Student: The target is a DUF1465 family protein from a Rhodospirillaceae bacterium: MRETNSFPFIDKTYHDTMDLLTEARTFAAFQRTSANDNGDSFEKFFITSETSRLVSHLTNVMTWVLWHKAANSGEVSVSKAQKMGKKHLDPEIFSERQTDHDIDLPRILESLMGRADLLHARVSRLSKMVH

The starting minibinder is: MDIKEKIKNKENIKEVLKLLKSFADEFKDYKKEIKEKAKKIKKDHGPEDYDKFLELVKEFDKNPEKVMFEKVIEIGKAYIKLNKFLDKIKKKKK

Computed backbone of the complex, before any changes:
């Protein structure tokens, strides 16, 4: 009897999350070394802060994924994976948008943030449907 | 128990930890650069702009990804301990 019900979705979710993290890493490296970013120091710092917030969100999704991969392999129970992973999908973590600054974000960063939001929504649905 | 999946999971955790360490190194360099720039902003832009900059720095230092990196590292360490299935070599429970 299988205790896991998500093996194809977990692997895909792992790869999707890893891809977004890798793209975020590439963007962060580009942003840091870009000669084209001669703008206001506040703008540069804000963009970096939003990038780190994106990474934090993706890390939370990845944490959920890793717990469920452990359940899929039998290293932990599905019940423990749900308990340990659920807190990383808390909507309050992902709705933290406290900036009042009128700073336009680079289109690449906005795209990554939107894709991370969609990924979080998909993972949240999967989390409710496991079992 | 799926041995191939356990090996795959261990490799996945290593990849995640390596990538997150790369982020930690990158953000550490940003923090150093920001602190050096703070002195210049106070000198060049005056106290009002300096206060705005300090507020942004505080937001960055409250930065939850530091906490999240520690949690992923904690999970990685737990996997290593669960991966006392090095004990497979020993299969010790006998």

All structures and outcomes here are computed predictions, untested by experiment.

The first candidate is N12E+D49T. Binder N12 hydrogen-bonds with target Y14 and K69, while D49 grazes target F42. Is predicted binding up, down or flat?

Tutor: Flat, so the start remains the current lead. E12 forms a salt bridge with target K69 but loses the hydrogen bonds and sits near negative D11, effects that may cancel. T49 rests against F42.

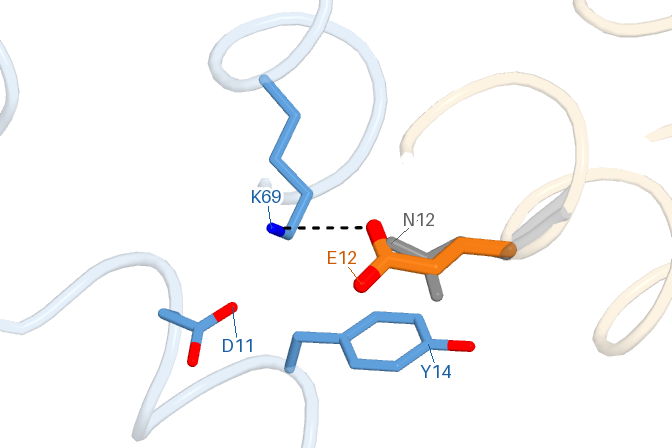
N12E near target D11, Y14 and K69, with the old side chain gray, the new one orange and target residues blue. Throughout, dashed lines are the polar contacts of just the one model drawn; the text follows the consensus of the predictions, so the two can differ.

Student: In E15D+E65D, E15 starts with a hydrogen bond to target Y14, and E65 skims target S52 and R53. Is modelled binding tightened or loosened?

Tutor: Seemingly neither, and the lead stays. The pose shifts, the shorter D15 loses that bond, and D65 has no steady partner. Neither glutamate looks essential.

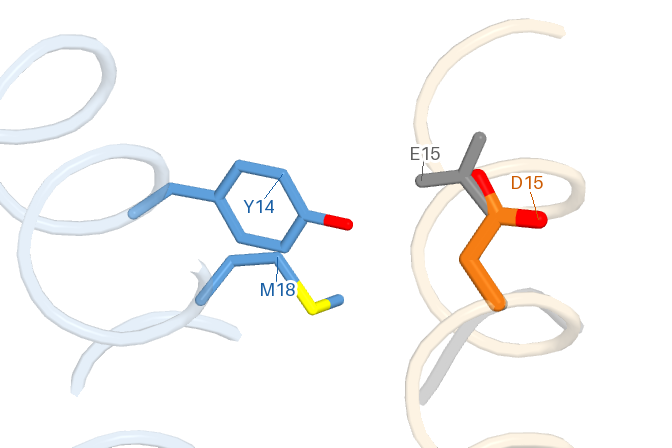
E15D near target Y14 and M18.

Student: M1F+F27L changes M1, which brushes the target's S73 to E75, and F27, which lies against target T48 and S52. Is the prediction weaker or stronger?

Tutor: Weaker, so it is dropped. F1 finds no stable contact, and L27 hardly reaches T48 and S52. Leucine may be too small there, though the mutations aren't separated.

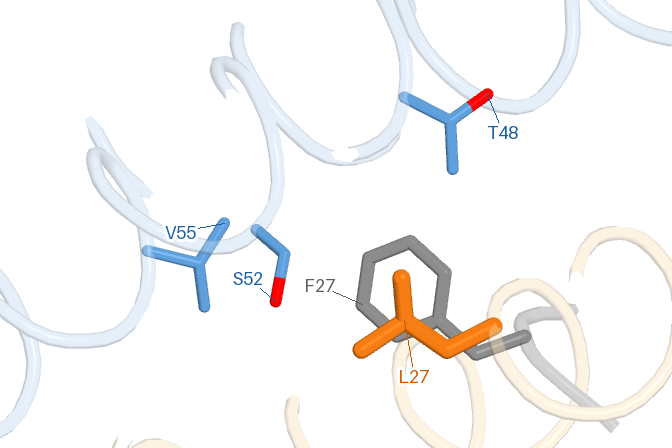
F27L near target T48, S52 and V55.

Student: What about L20F+D29N? L20 touches target T59, and D29 forms a salt bridge with target R32. Up, down or flat?

Tutor: Flat in the model, leaving the lead unchanged. F20 still meets T59, while N29 loses R32. Position 20 seems to accept a ring, and that salt bridge appears dispensable.

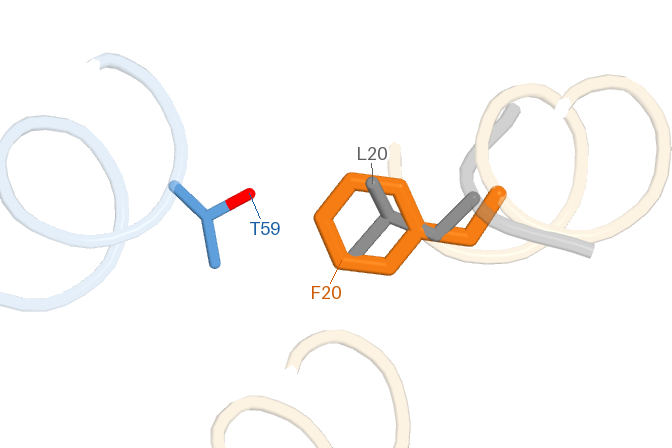
L20F near target T59.

Student: Take K6M+E26K. K6 leans on target E75, and E26 pairs with target R25. Does predicted binding tighten or loosen?

Tutor: It loosens sharply, and the candidate is discarded. No reliable pose emerges, so contacts can't be read. Lysine facing the target's arginines may be repelled, but losing K6 beside an acid could also matter.

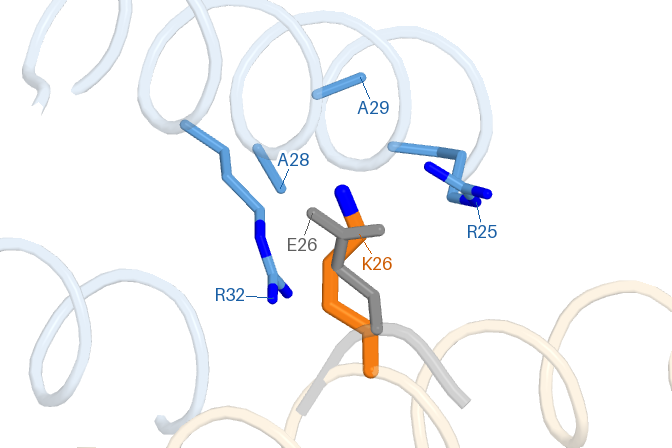
E26K near target R25, A28, A29 and R32.

Student: With L19V+A78L, L19 starts against target L21 and R25, while A78 has no steady partner. Weaker or stronger?

Tutor: Stronger, by prediction, and it becomes the current lead. The pose shifts, V19 only grazes the target, and L78 nestles against target L66 and W67. Covering that hydrophobic patch plausibly helps, though neither mutation is tried alone.

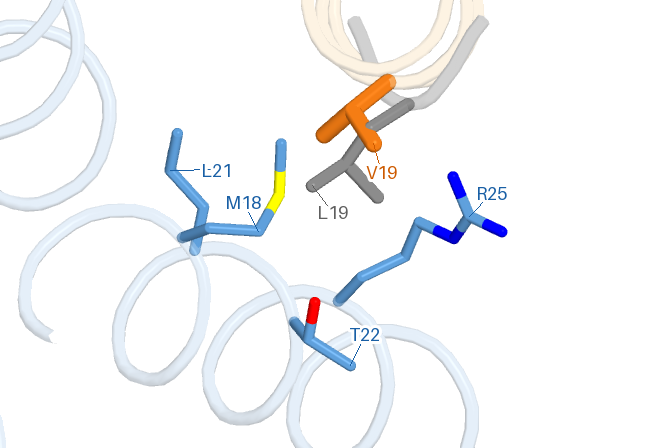
L19V near target M18, L21, T22 and R25.

Student: Next is L56R+K81Y. L56 contacts target F42, F45 and F46, and K81 lies along target E75 and V76. Which way does modelled binding go?

Tutor: Up, and both mutations carry forward. R56 keeps F42 and forms salt bridges with target D100 and D102, while Y81 meets target W67, V76 and K80. Charge pairing, the ring's broad surface, or both could be responsible.

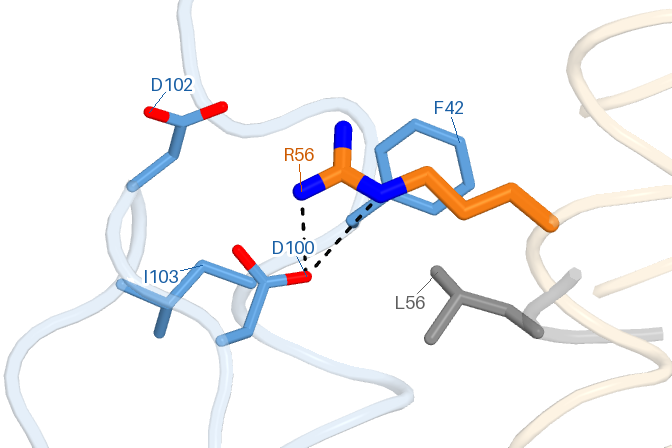
L56R near target F42, D100, D102 and I103, with the old binder laid onto the new pose.

Student: In S22D+D29E, S22 hydrogen-bonds to target R25, and D29 by now has no stable contact. Tightened or loosened?

Tutor: Tightened, by the look of the prediction, making this the current lead. D22 forms a salt bridge with R25, and binder K37 gains a hydrogen bond to target S41. E29 stays unengaged, so the new charge pair is the likelier explanation.

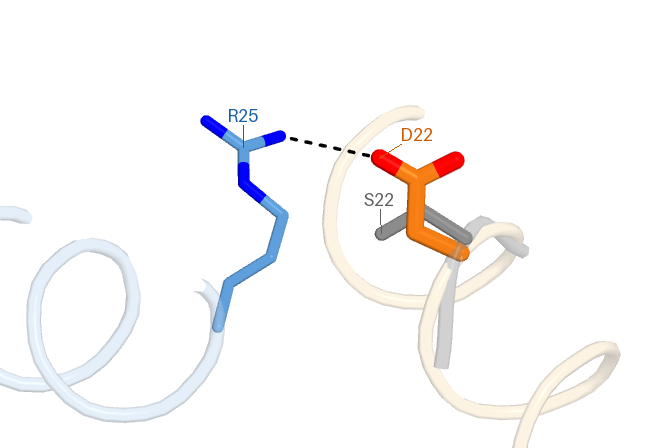
S22D near target R25.

Student: Consider E26D+I34Y. E26 now pairs with target R32, and I34 sits against target F45. Is the binder expected to be weaker or stronger?

Tutor: Much weaker, so the lead stands. D26 switches to target R25. Y34 still meets F45, but binder K37 and F60 lose their hydrogen bonds to the target. Shorter reach at 26 or extra bulk at 34 could be unsettling the fit.

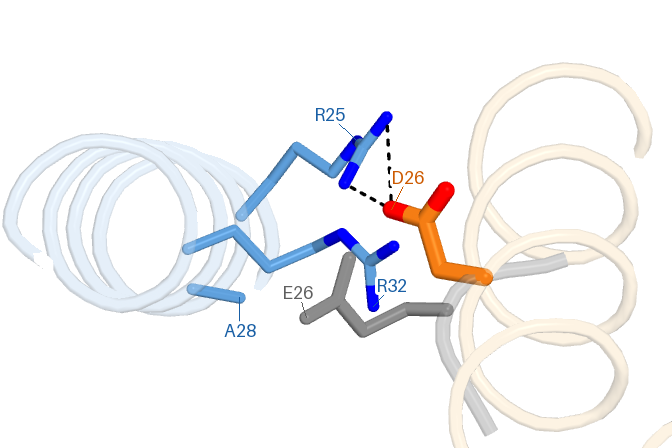
E26D near target R25, A28 and R32.

Student: And E26D+D49T? E26 has its bridge to target R32, and D49 has no steady contact. Up, down or flat?

Tutor: Far down in the model, and it is set aside. D26 bridges both target R25 and R32, and T49 is unengaged. The contacts don't explain the drop, but both E26D candidates fare badly, suggesting that glutamate's length matters.

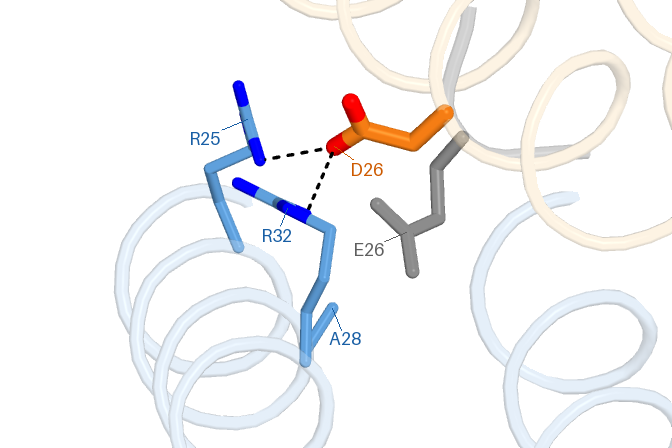
E26D near target R25, A28 and R32.

Student: I34Y+H45R changes I34, beside target F45, and binder H45, which has no regular partner. Is predicted binding tightened or loosened?

Tutor: Loosened, it seems, so the lead stays. Binder R45 makes no steady contact, and Y34 keeps F45. The hydrogen bonds from binder K37 and F60 vanish again, hinting that tyrosine crowds this region.

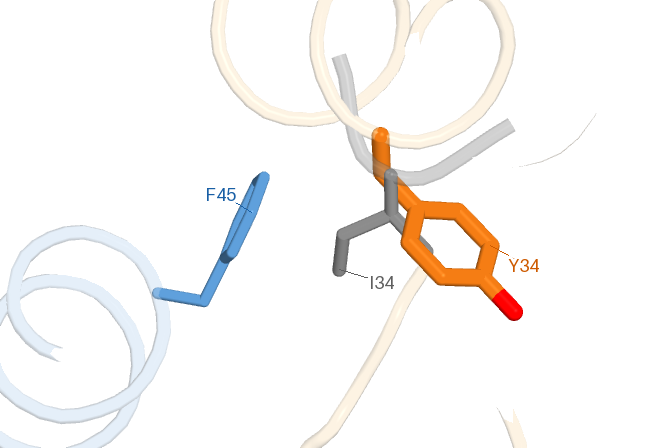
I34Y near target F45.

Student: For K37R+Y81W, K37 hydrogen-bonds to target S41 and touches F45, while Y81 rests on target V76. Weaker or stronger?

Tutor: Far weaker, as computed, and it isn't kept. R37 loses the bond and only skims target S41 and K44, while W81 contacts target E75 and V76. Both keep their chemical class, so shape may be the problem at either site.

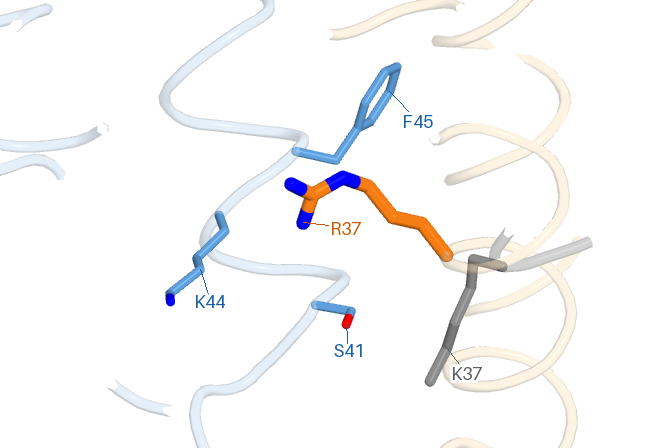
K37R near target S41, K44 and F45.

Student: Then comes N12E+L82Q. N12 hydrogen-bonds with target Y14 and K69, and L82 lies against target A70 and E75. Up, down or flat?

Tutor: Predicted binding is steeply down, and the lead holds. E12 again pairs with K69 near D11, while Q82 keeps E75 but loses A70. N12E was tolerated in an earlier pairing, so I suspect the loss of hydrophobic contact at 82.

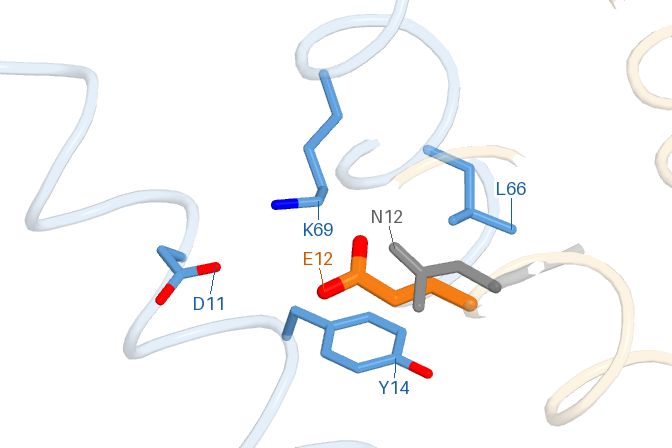
N12E near target D11, Y14, L66 and K69.

Student: In Y30I+Y81K, Y30 starts against target F45 and T48, and Y81 against target V76. Tightened or loosened?

Tutor: Greatly loosened in the prediction, so neither is adopted. I30 retains only T48, and the restored K81 scarcely reaches target E75 and V76. Removing two rings probably costs contact area, though their shares are unknown.

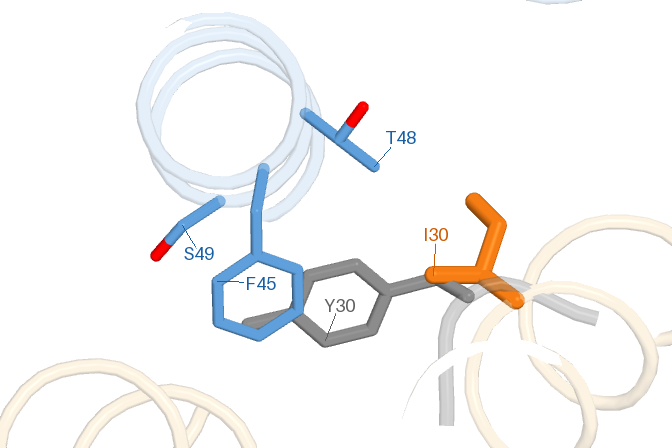
Y30I near target F45, T48 and S49.

Student: What of F27M+R56M? F27 contacts target T48 and S52, and R56 now touches just target F42. Is the modelled binder weaker or stronger?

Tutor: Much weaker, and the lead is retained. M27 loses S52, although M56 reaches target F42, F45 and F46. Both replacements of F27 accompany declines, suggesting its ring matters, but losing arginine's charge may contribute too.

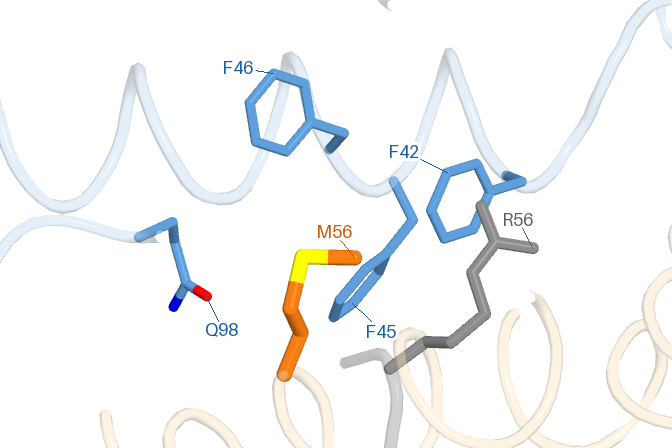
R56M near target F42, F45, F46 and Q98, with the old binder laid onto the new pose.

Student: With E15R+L78S, E15 begins hydrogen-bonded to target Y14, and L78 sits against target L66 and W67. Up, down or flat?

Tutor: Well down, by a large predicted margin, so it is dropped. R15 grazes target Y14 and M18, and S78 hardly meets target T63 and W67. Small, polar serine probably leaves the hydrophobic patch uncovered, though reversing the charge at 15 could also hurt.

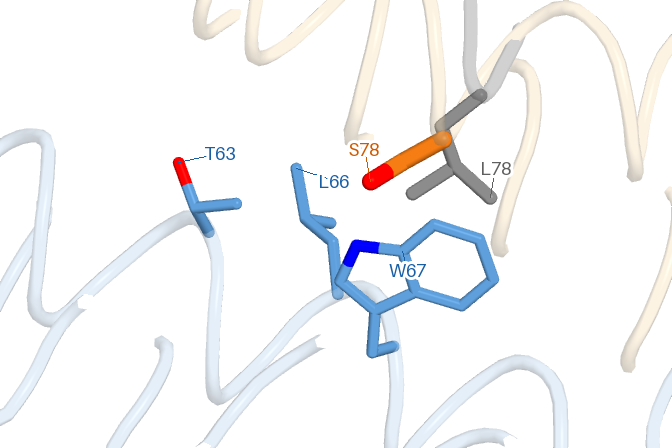
L78S near target T63, L66 and W67.

Student: Which design comes out best overall?

Tutor: The one carrying L19V+S22D+D29E+L56R+A78L+K81Y, predicted to bind far better than the start, with a confidently modelled interface: MDIKEKIKNKENIKEVLKVLKDFADEFKEYKKEIKEKAKKIKKDHGPEDYDKFLERVKEFDKNPEKVMFEKVIEIGKLYIYLNKFLDKIKKKKK

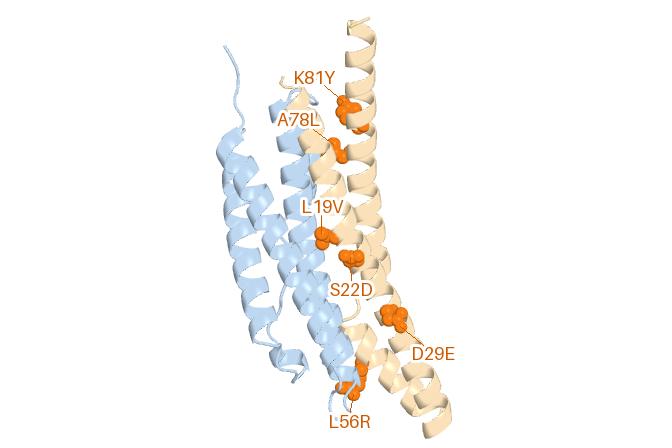
The final complex, with the target pale blue, the binder pale orange and side chains that differ from the start as orange spheres.

Student: So what does this target want from a binder?

Tutor: The predictions favor hydrophobic coverage with well-placed charges, although paired mutations leave individual credit uncertain. On the binder's first helix, they favor rings at 27 and 30, against target T48, S52 and F45, with compact I34 and hydrogen-bonding K37 alongside. Acids suit the target's arginines: aspartate at 22 for R25, and the longer glutamate at 26 for R32.

On the third helix, they favor leucine at 78 for target L66 and W67, tyrosine at 81 for V76, and leucine at 82 for A70. Arginine at 56 lies against target F42, though its salt bridges don't persist in the final model. Binder F23, F53 and F60 also supply contacts but are never varied.

The predictions argue against shortening or reversing the acid at 26, losing the rings at 27 and 30, adding bulk at 34, swapping out K37 or Y81 even for similar residues, and placing polar side chains at 78 or 82.